Researcher: The target is a DUF98 domain-containing protein from Planctomycetia: MNGPEIEELLALFPGEPLAVSVVPADALPEPYRNLLVHEHHMTVTVEAHYRGPVDVRVLQSRRENSHYSREILLIHRSTHKVVQSGIVRIDLSLTSPEVREEILAERTPLGRILIDRGVMRRVHPTAYLRIEPGNRTEEWFGQRAVCYGRLAVLVLDERPAIEVLEVVAP

The starting nanobody, numbered sequentially along its chain, is: EVQLVESGGGLVQPGGSLTLSCAASGFPVSKKIMAWYRQAPGKKRELVAFIFSSGSTLYMDSVKGRFTISRDNAKNSVYLQMNSLRAEDTAVYYCAASKRGFQDLSWGQGTLVTVSS

This is the structural model for those sequences.
């Protein structure tokens, strides 16, 4: 059911099962196609869609050698609505000390850090996802509904450094 | 017992083409991130291209538009089609397969590509 890249990221933070299918981009309904099918940071995209800043809430984090991983929610500041969940794995050795310090402070969304620090990066979506209603999406978003998401890789200064799973709120 | 065996390297003139092959055993290539890396003398091994389990591909800027990564699930093989070769493409080319994401890779032994007039 889940792809191997998804299973690897989910295994970083064991929890309720997630039933996921890889789908083509044209199978995503709006507004989820517009929110997911692009090569921009999700932070910027969700802030544009919801017309306001988002804050990060780190649900869990772990360090393993040079890698830092976290499961997060992005929360629209003025409404307190959860607009996105995510799991990210970052090779900290490929980040500057200043970017690394901000990541580890766990106060600022990753996309905002990279943008504000002028990091030369590319966002490369690798899969688009349909996610069946279940306990984990209810824990993230407060409701049991079909969700849509993506897998992506972030390339920093020509080196692939970050793997992300990003799920937008239904 | 993951094994990756590259072939197809050789001497080629600038502007020429080569196809590299990587025969994989011990796992299905469709279930892993597969990659080509290269290492020129005195330089770090660098990414050339990924192909993800979804079939999505990622190319470094230096090869984009000239190289194509592909896979054949029936033959359990991955290929790198290299066109418009330049002297700076001279390197040992390595096939790689993910163990834990793209940061934890299994490697082949490499195949030498020399681009020289």

Modeller: Every structure and outcome here is a computed prediction, with no binding measurements behind it.

Researcher: Tell me if F102I in the binder's CDR3 compromises binding.

Modeller: It doesn't; it greatly strengthens predicted binding and becomes the running best. Phe102 lies against the target's Val153 and the strand from Pro160 to Glu163. Isoleucine keeps Val153, Pro160 and Glu163, and its backbone gains a hydrogen bond to Glu163. The smaller, branched side chain may seat the loop better against that strand.

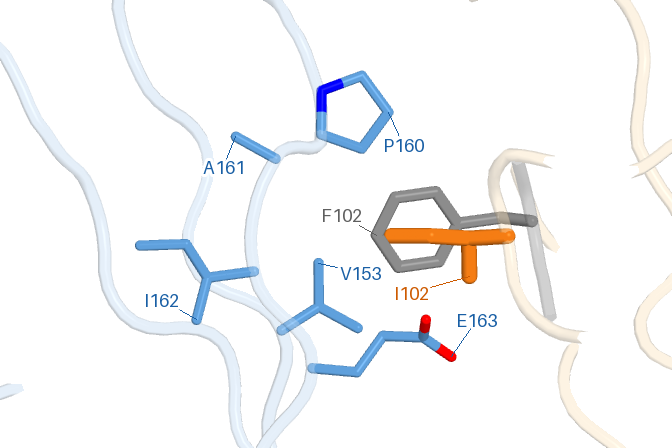
F102I, with the old side chain gray, the new one orange, and target residues Val153 and Pro160 to Glu163 blue. Throughout, dashed lines are the polar contacts of just the one model drawn; a bond that most other predictions lack is treated as absent in the text.

Researcher: Does I102N reduce binding to the target?

Modeller: Yes, predicted binding falls sharply, so Ile102 stays. No reliable pose emerges, but a polar amide plausibly suits the target's nonpolar Val153 and Pro160 poorly.

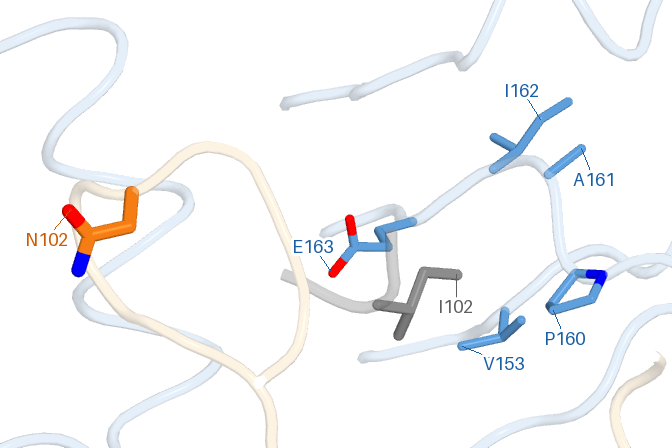
I102N laid onto the earlier pose, beside target Val153 and Pro160 to Glu163.

Researcher: Would the binder bind better or worse after R100L?

Modeller: Worse, the prediction says. This CDR3 arginine forms a salt bridge with target Glu64, whereas leucine touches Glu8 and makes a backbone hydrogen bond to Arg89. With contacts both lost and gained, the cause is unclear. Arg100 stays.

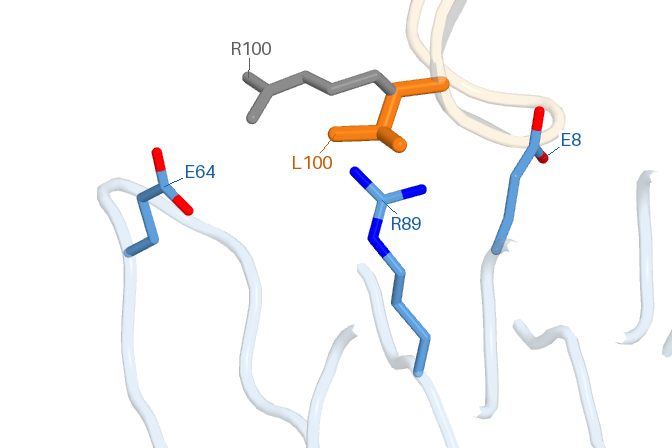
R100L with target Glu8, Glu64 and Arg89.

Researcher: Estimate whether F50W with F52R improves, impairs, or maintains binding.

Modeller: Likely impairs it severely. In CDR2, Phe50 rests on target Pro160, and Phe52 on Thr126 and Val153. The variant cannot be placed with confidence. Extra bulk at 50 or a charge at 52 could disrupt that packing.

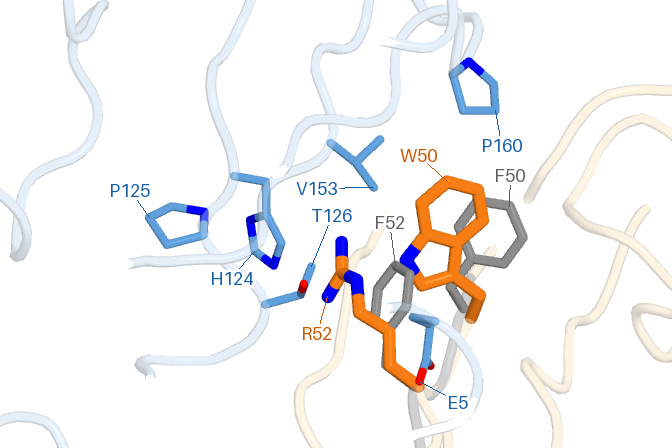
F50W and F52R laid onto the earlier pose, near target Thr126, Val153 and Pro160.

Researcher: Tell me if F50P with Y59F compromises binding.

Modeller: Yes, predicted binding is badly compromised, with no dependable pose. The binder's Tyr59 only grazes target Arg122, while Phe50 covers Pro160. Proline removes the aromatic ring and may distort the backbone, making it the likelier culprit, though the pair doesn't isolate it.

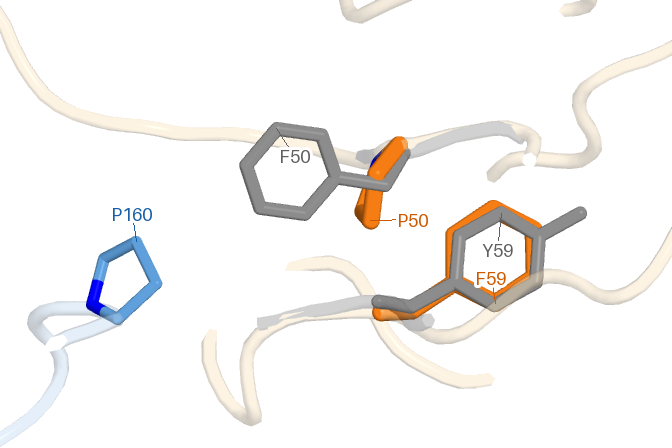
F50P and Y59F laid onto the earlier pose, with target Pro160.

Researcher: Does F52Y reduce binding to the target?

Modeller: Yes, modelled binding drops steeply, and the pose becomes uncertain. Tyrosine adds only a hydroxyl to the ring that meets target Thr126 and Val153, suggesting that this spot lacks room or a partner for a polar group. The running best still carries only F102I.

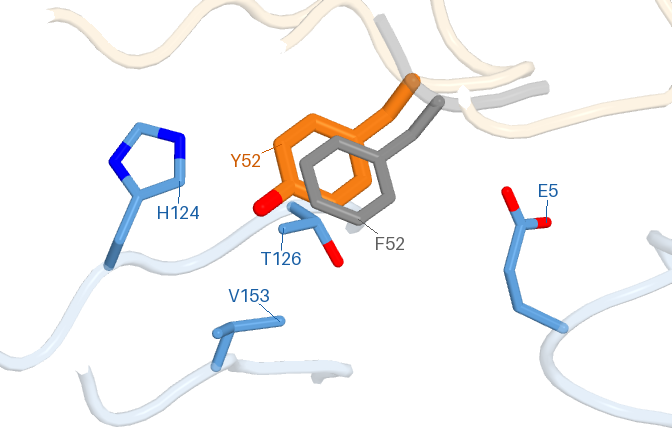
F52Y with target Glu5, His124, Thr126 and Val153.

Researcher: Would the binder bind better or worse after Q103W?

Modeller: Worse, by prediction. Gln103 in CDR3 contacts target His67 and Asp91 and hydrogen-bonds to the Pro160 backbone. Tryptophan keeps these and also reaches Arg89 and Ala161 to Glu163, but the binder's Ile102 loses its backbone bond to Glu163. The large ring may push its neighbour out of position.

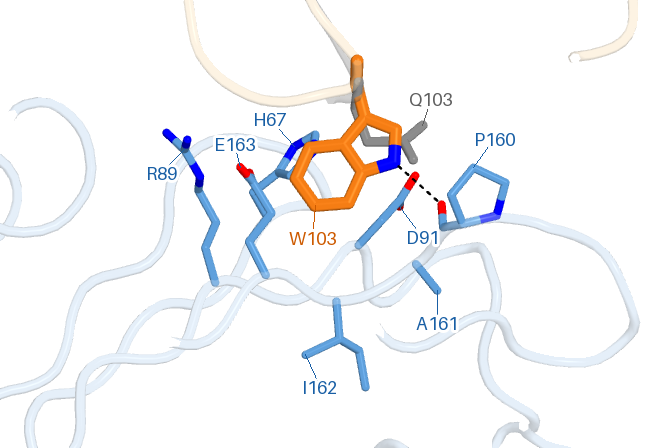
Q103W with target His67, Arg89, Asp91 and Pro160 to Glu163.

Researcher: Estimate whether S56H with Q103K improves, impairs, or maintains binding.

Modeller: Likely maintains it, and neither is kept. In CDR2, His56 retains serine's contact with target Thr126 and adds Tyr128. Lys103 keeps glutamine's contacts with target His67 and Pro160 and forms a salt bridge with Asp91. The mutations could each be neutral, or could cancel out.

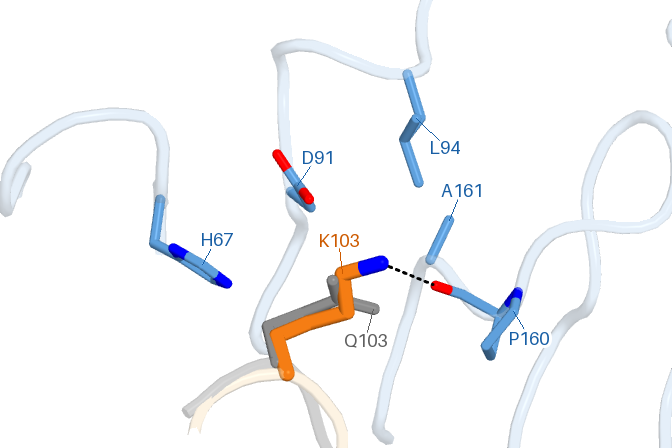
Q103K with target His67, Asp91 and Pro160.

Researcher: Tell me if S53V with S54T compromises binding.

Modeller: Yes, heavily, in the prediction. Ser53 in CDR2 hydrogen-bonds to Glu5 on a target helix through both backbone and side chain. Valine lies against Pro4 and Glu5 but keeps only the backbone bond. Thr54 preserves serine's bond to the target's Thr126 backbone and adds contact with Ala127, while the binder's Tyr59 gains a backbone bond to target Arg122. Losing the hydroxyl at 53 may outweigh those gains, though Thr54 could share the blame.

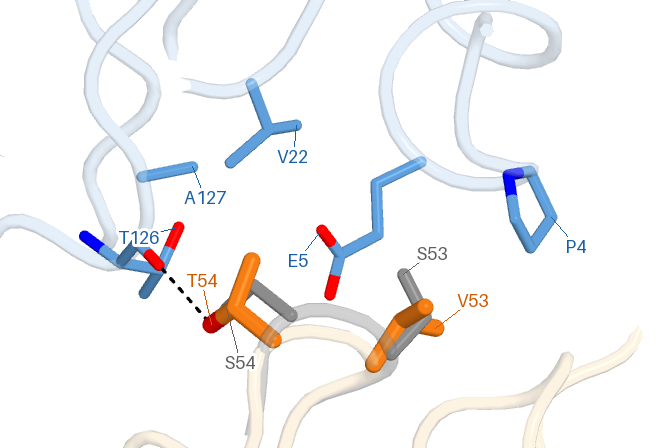
S53V and S54T with target Pro4, Glu5, Thr126 and Ala127.

Researcher: Does S53T with T57L reduce binding to the target?

Modeller: No, it increases predicted binding, and both join F102I in the running best. Thr53 keeps serine's contact with target Pro4 and both hydrogen bonds to Glu5, and now packs against Glu5 too. Leu57 makes the same backbone bond to target His124 as threonine. Adding a methyl while keeping the hydroxyl at 53 is a plausible explanation, but the two mutations come together.

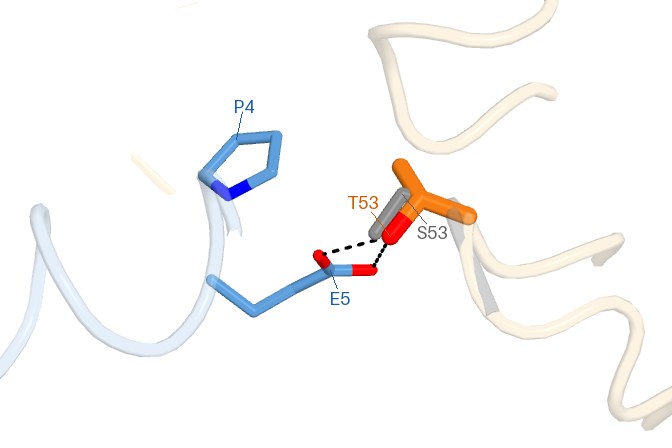
S53T with target Pro4 and Glu5.

Researcher: Would the binder bind better or worse after F50M with L57T?

Modeller: Neither, it is expected to be similar, so the running best stands. Methionine covers target Pro160 as phenylalanine does, and Thr57 keeps the backbone bond to target His124. Elsewhere, the binder's Leu58 leaves target Val153, its Arg100 and Ile102 lose their backbone bonds, and its Lys64 nears the target's like-charged Arg122. The contacts don't explain why this costs so little.

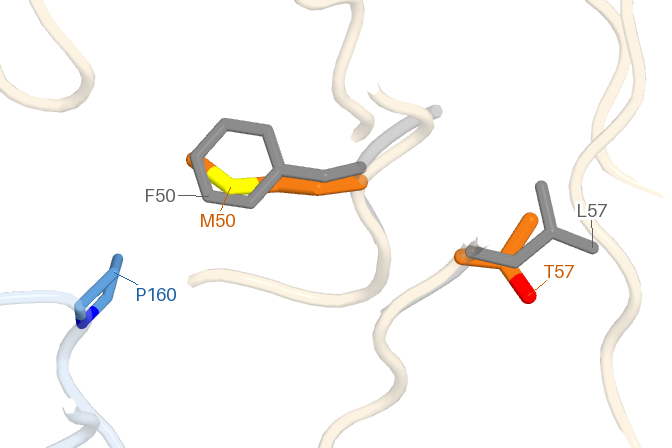
F50M and L57T with target Pro160.

Researcher: Estimate whether I102L improves, impairs, or maintains binding.

Modeller: Likely impairs it. Leucine still meets target Val153, Pro160 and Glu163, but lacks the backbone bond to Glu163. The binder's Leu58, Met60 and Arg100 also lose contacts with target Val153, Val155 and Arg89, respectively. Since the two side chains are isomers, shape probably matters: isoleucine branches closer to the backbone.

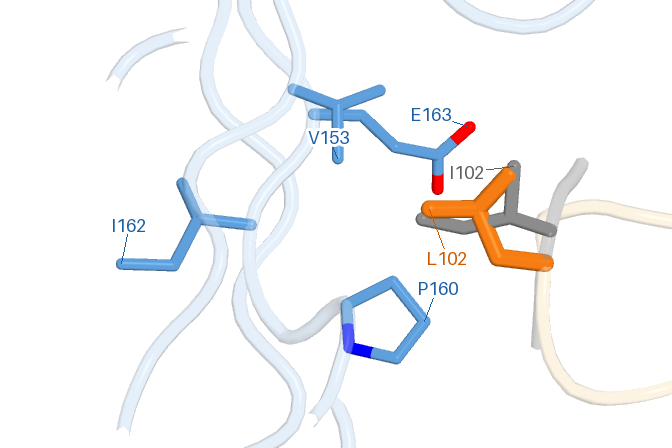
I102L with target Val153, Pro160, Ile162 and Glu163.

Researcher: Tell me if I33F with S54M compromises binding.

Modeller: Yes, computed binding is far weaker, with no trustworthy pose. Ile33 in CDR1 leans on target Glu5, and Ser54 hydrogen-bonds to the target's Thr126 backbone. Both replacements are larger, and methionine has no hydroxyl for that bond, so either could be responsible.

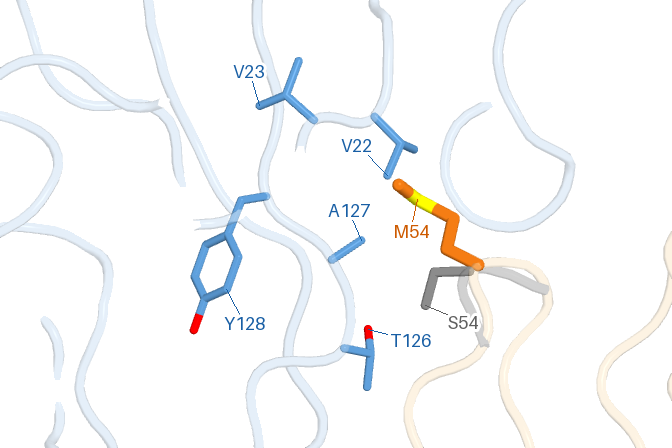
S54M laid onto the earlier pose, near target Val22, Thr126 and Ala127.

Researcher: Does R100N reduce binding to the target?

Modeller: No, predicted binding holds, though the mutation isn't kept. In the running best, Arg100 bonds to target Arg89 through its backbone, and asparagine offers a hydrogen bond to the same residue. A positive charge here seems dispensable.

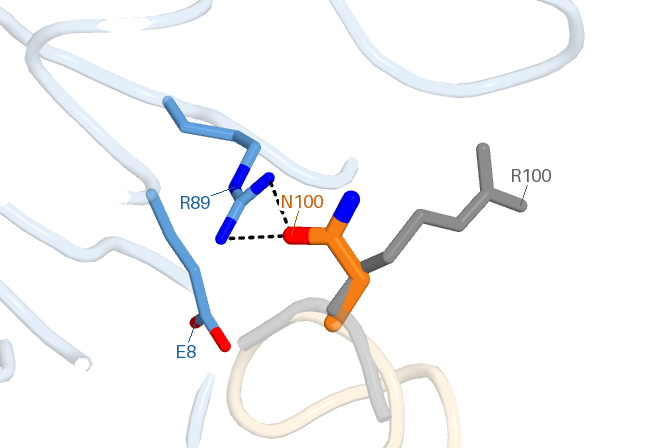
R100N with target Glu8 and Arg89.

Researcher: Would the binder bind better or worse after Y59F with R100F?

Modeller: Neither, the prediction is similar, and the running best is unchanged. Phe59 keeps tyrosine's backbone bond to target Arg122, which needs no hydroxyl. Phe100 trades arginine's backbone bond for packing against target Glu8, Leu12 and Arg89, perhaps an even exchange.

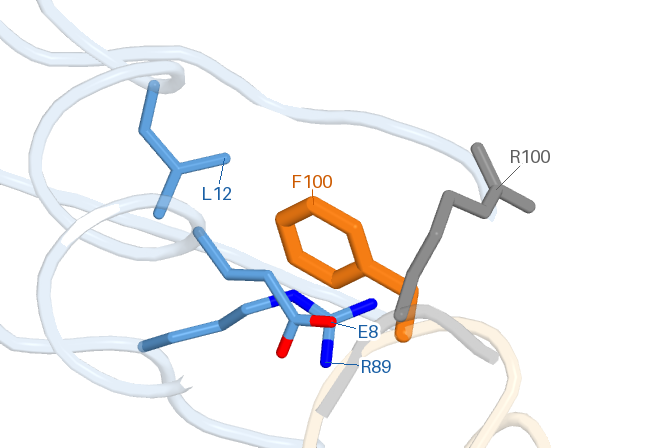
R100F with target Glu8, Leu12 and Arg89.

Researcher: Estimate whether S56Y improves, impairs, or maintains binding.

Modeller: Likely improves it, and it is carried forward. Like serine, Tyr56 hydrogen-bonds to target His124 and touches Thr126, but it also lies across His124 and Pro125. That broader cover of the strand appears to outweigh two changes in the binder: Leu57 loses its backbone bond, and Lys64 approaches target Arg122.

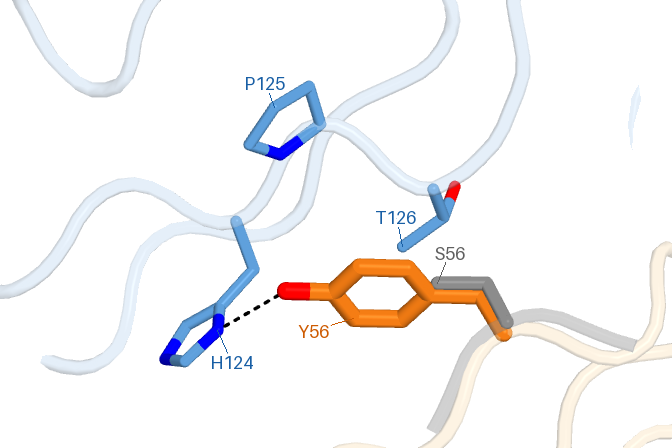
S56Y with target His124, Pro125 and Thr126.

Researcher: Which variant ranks highest overall?

Modeller: The one carrying S53T, S56Y, T57L and F102I, predicted to bind far better than the start, with a confidently modelled interface: EVQLVESGGGLVQPGGSLTLSCAASGFPVSKKIMAWYRQAPGKKRELVAFIFTSGYLLYMDSVKGRFTISRDNAKNSVYLQMNSLRAEDTAVYYCAASKRGIQDLSWGQGTLVTVSS

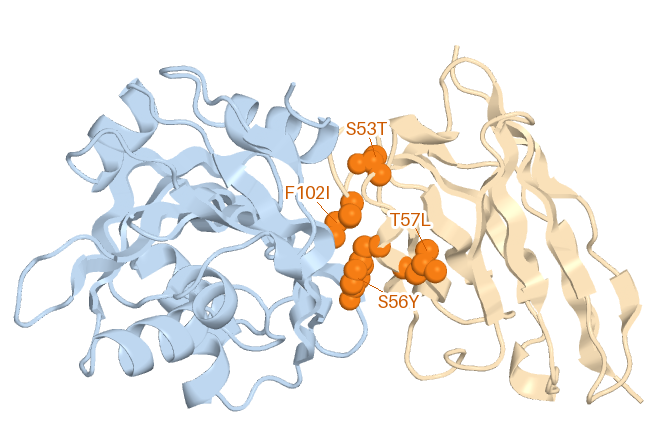
The final complex, with the target pale blue, the binder pale orange, and side chains that differ from the start as orange spheres.

Researcher: What does this target want from a binder?

Modeller: The predictions favor closely fitted nonpolar side chains over the target's Val153 and Pro160. In the binder, that means isoleucine at 102, phenylalanine at 52, and phenylalanine or possibly methionine at 50.

Around that patch, they favor hydrogen bonding, often combined with packing: threonine at 53 against target Glu5, serine at 54 by the Thr126 backbone, tyrosine at 56 along His124 to Thr126, and glutamine or perhaps lysine at 103 near His67 and Asp91. Binder position 100 is more tolerant, accepting asparagine and apparently phenylalanine, though leucine fares worse.

They disfavor asparagine, leucine or phenylalanine at 102, tyrosine at 52 and tryptophan at 103. With less certainty, because the mutations come in pairs, they also argue against proline or tryptophan at 50, arginine at 52, extra bulk at 33 or 54, and removing the hydroxyl at 53. On this surface, fit appears to matter more than touching additional residues.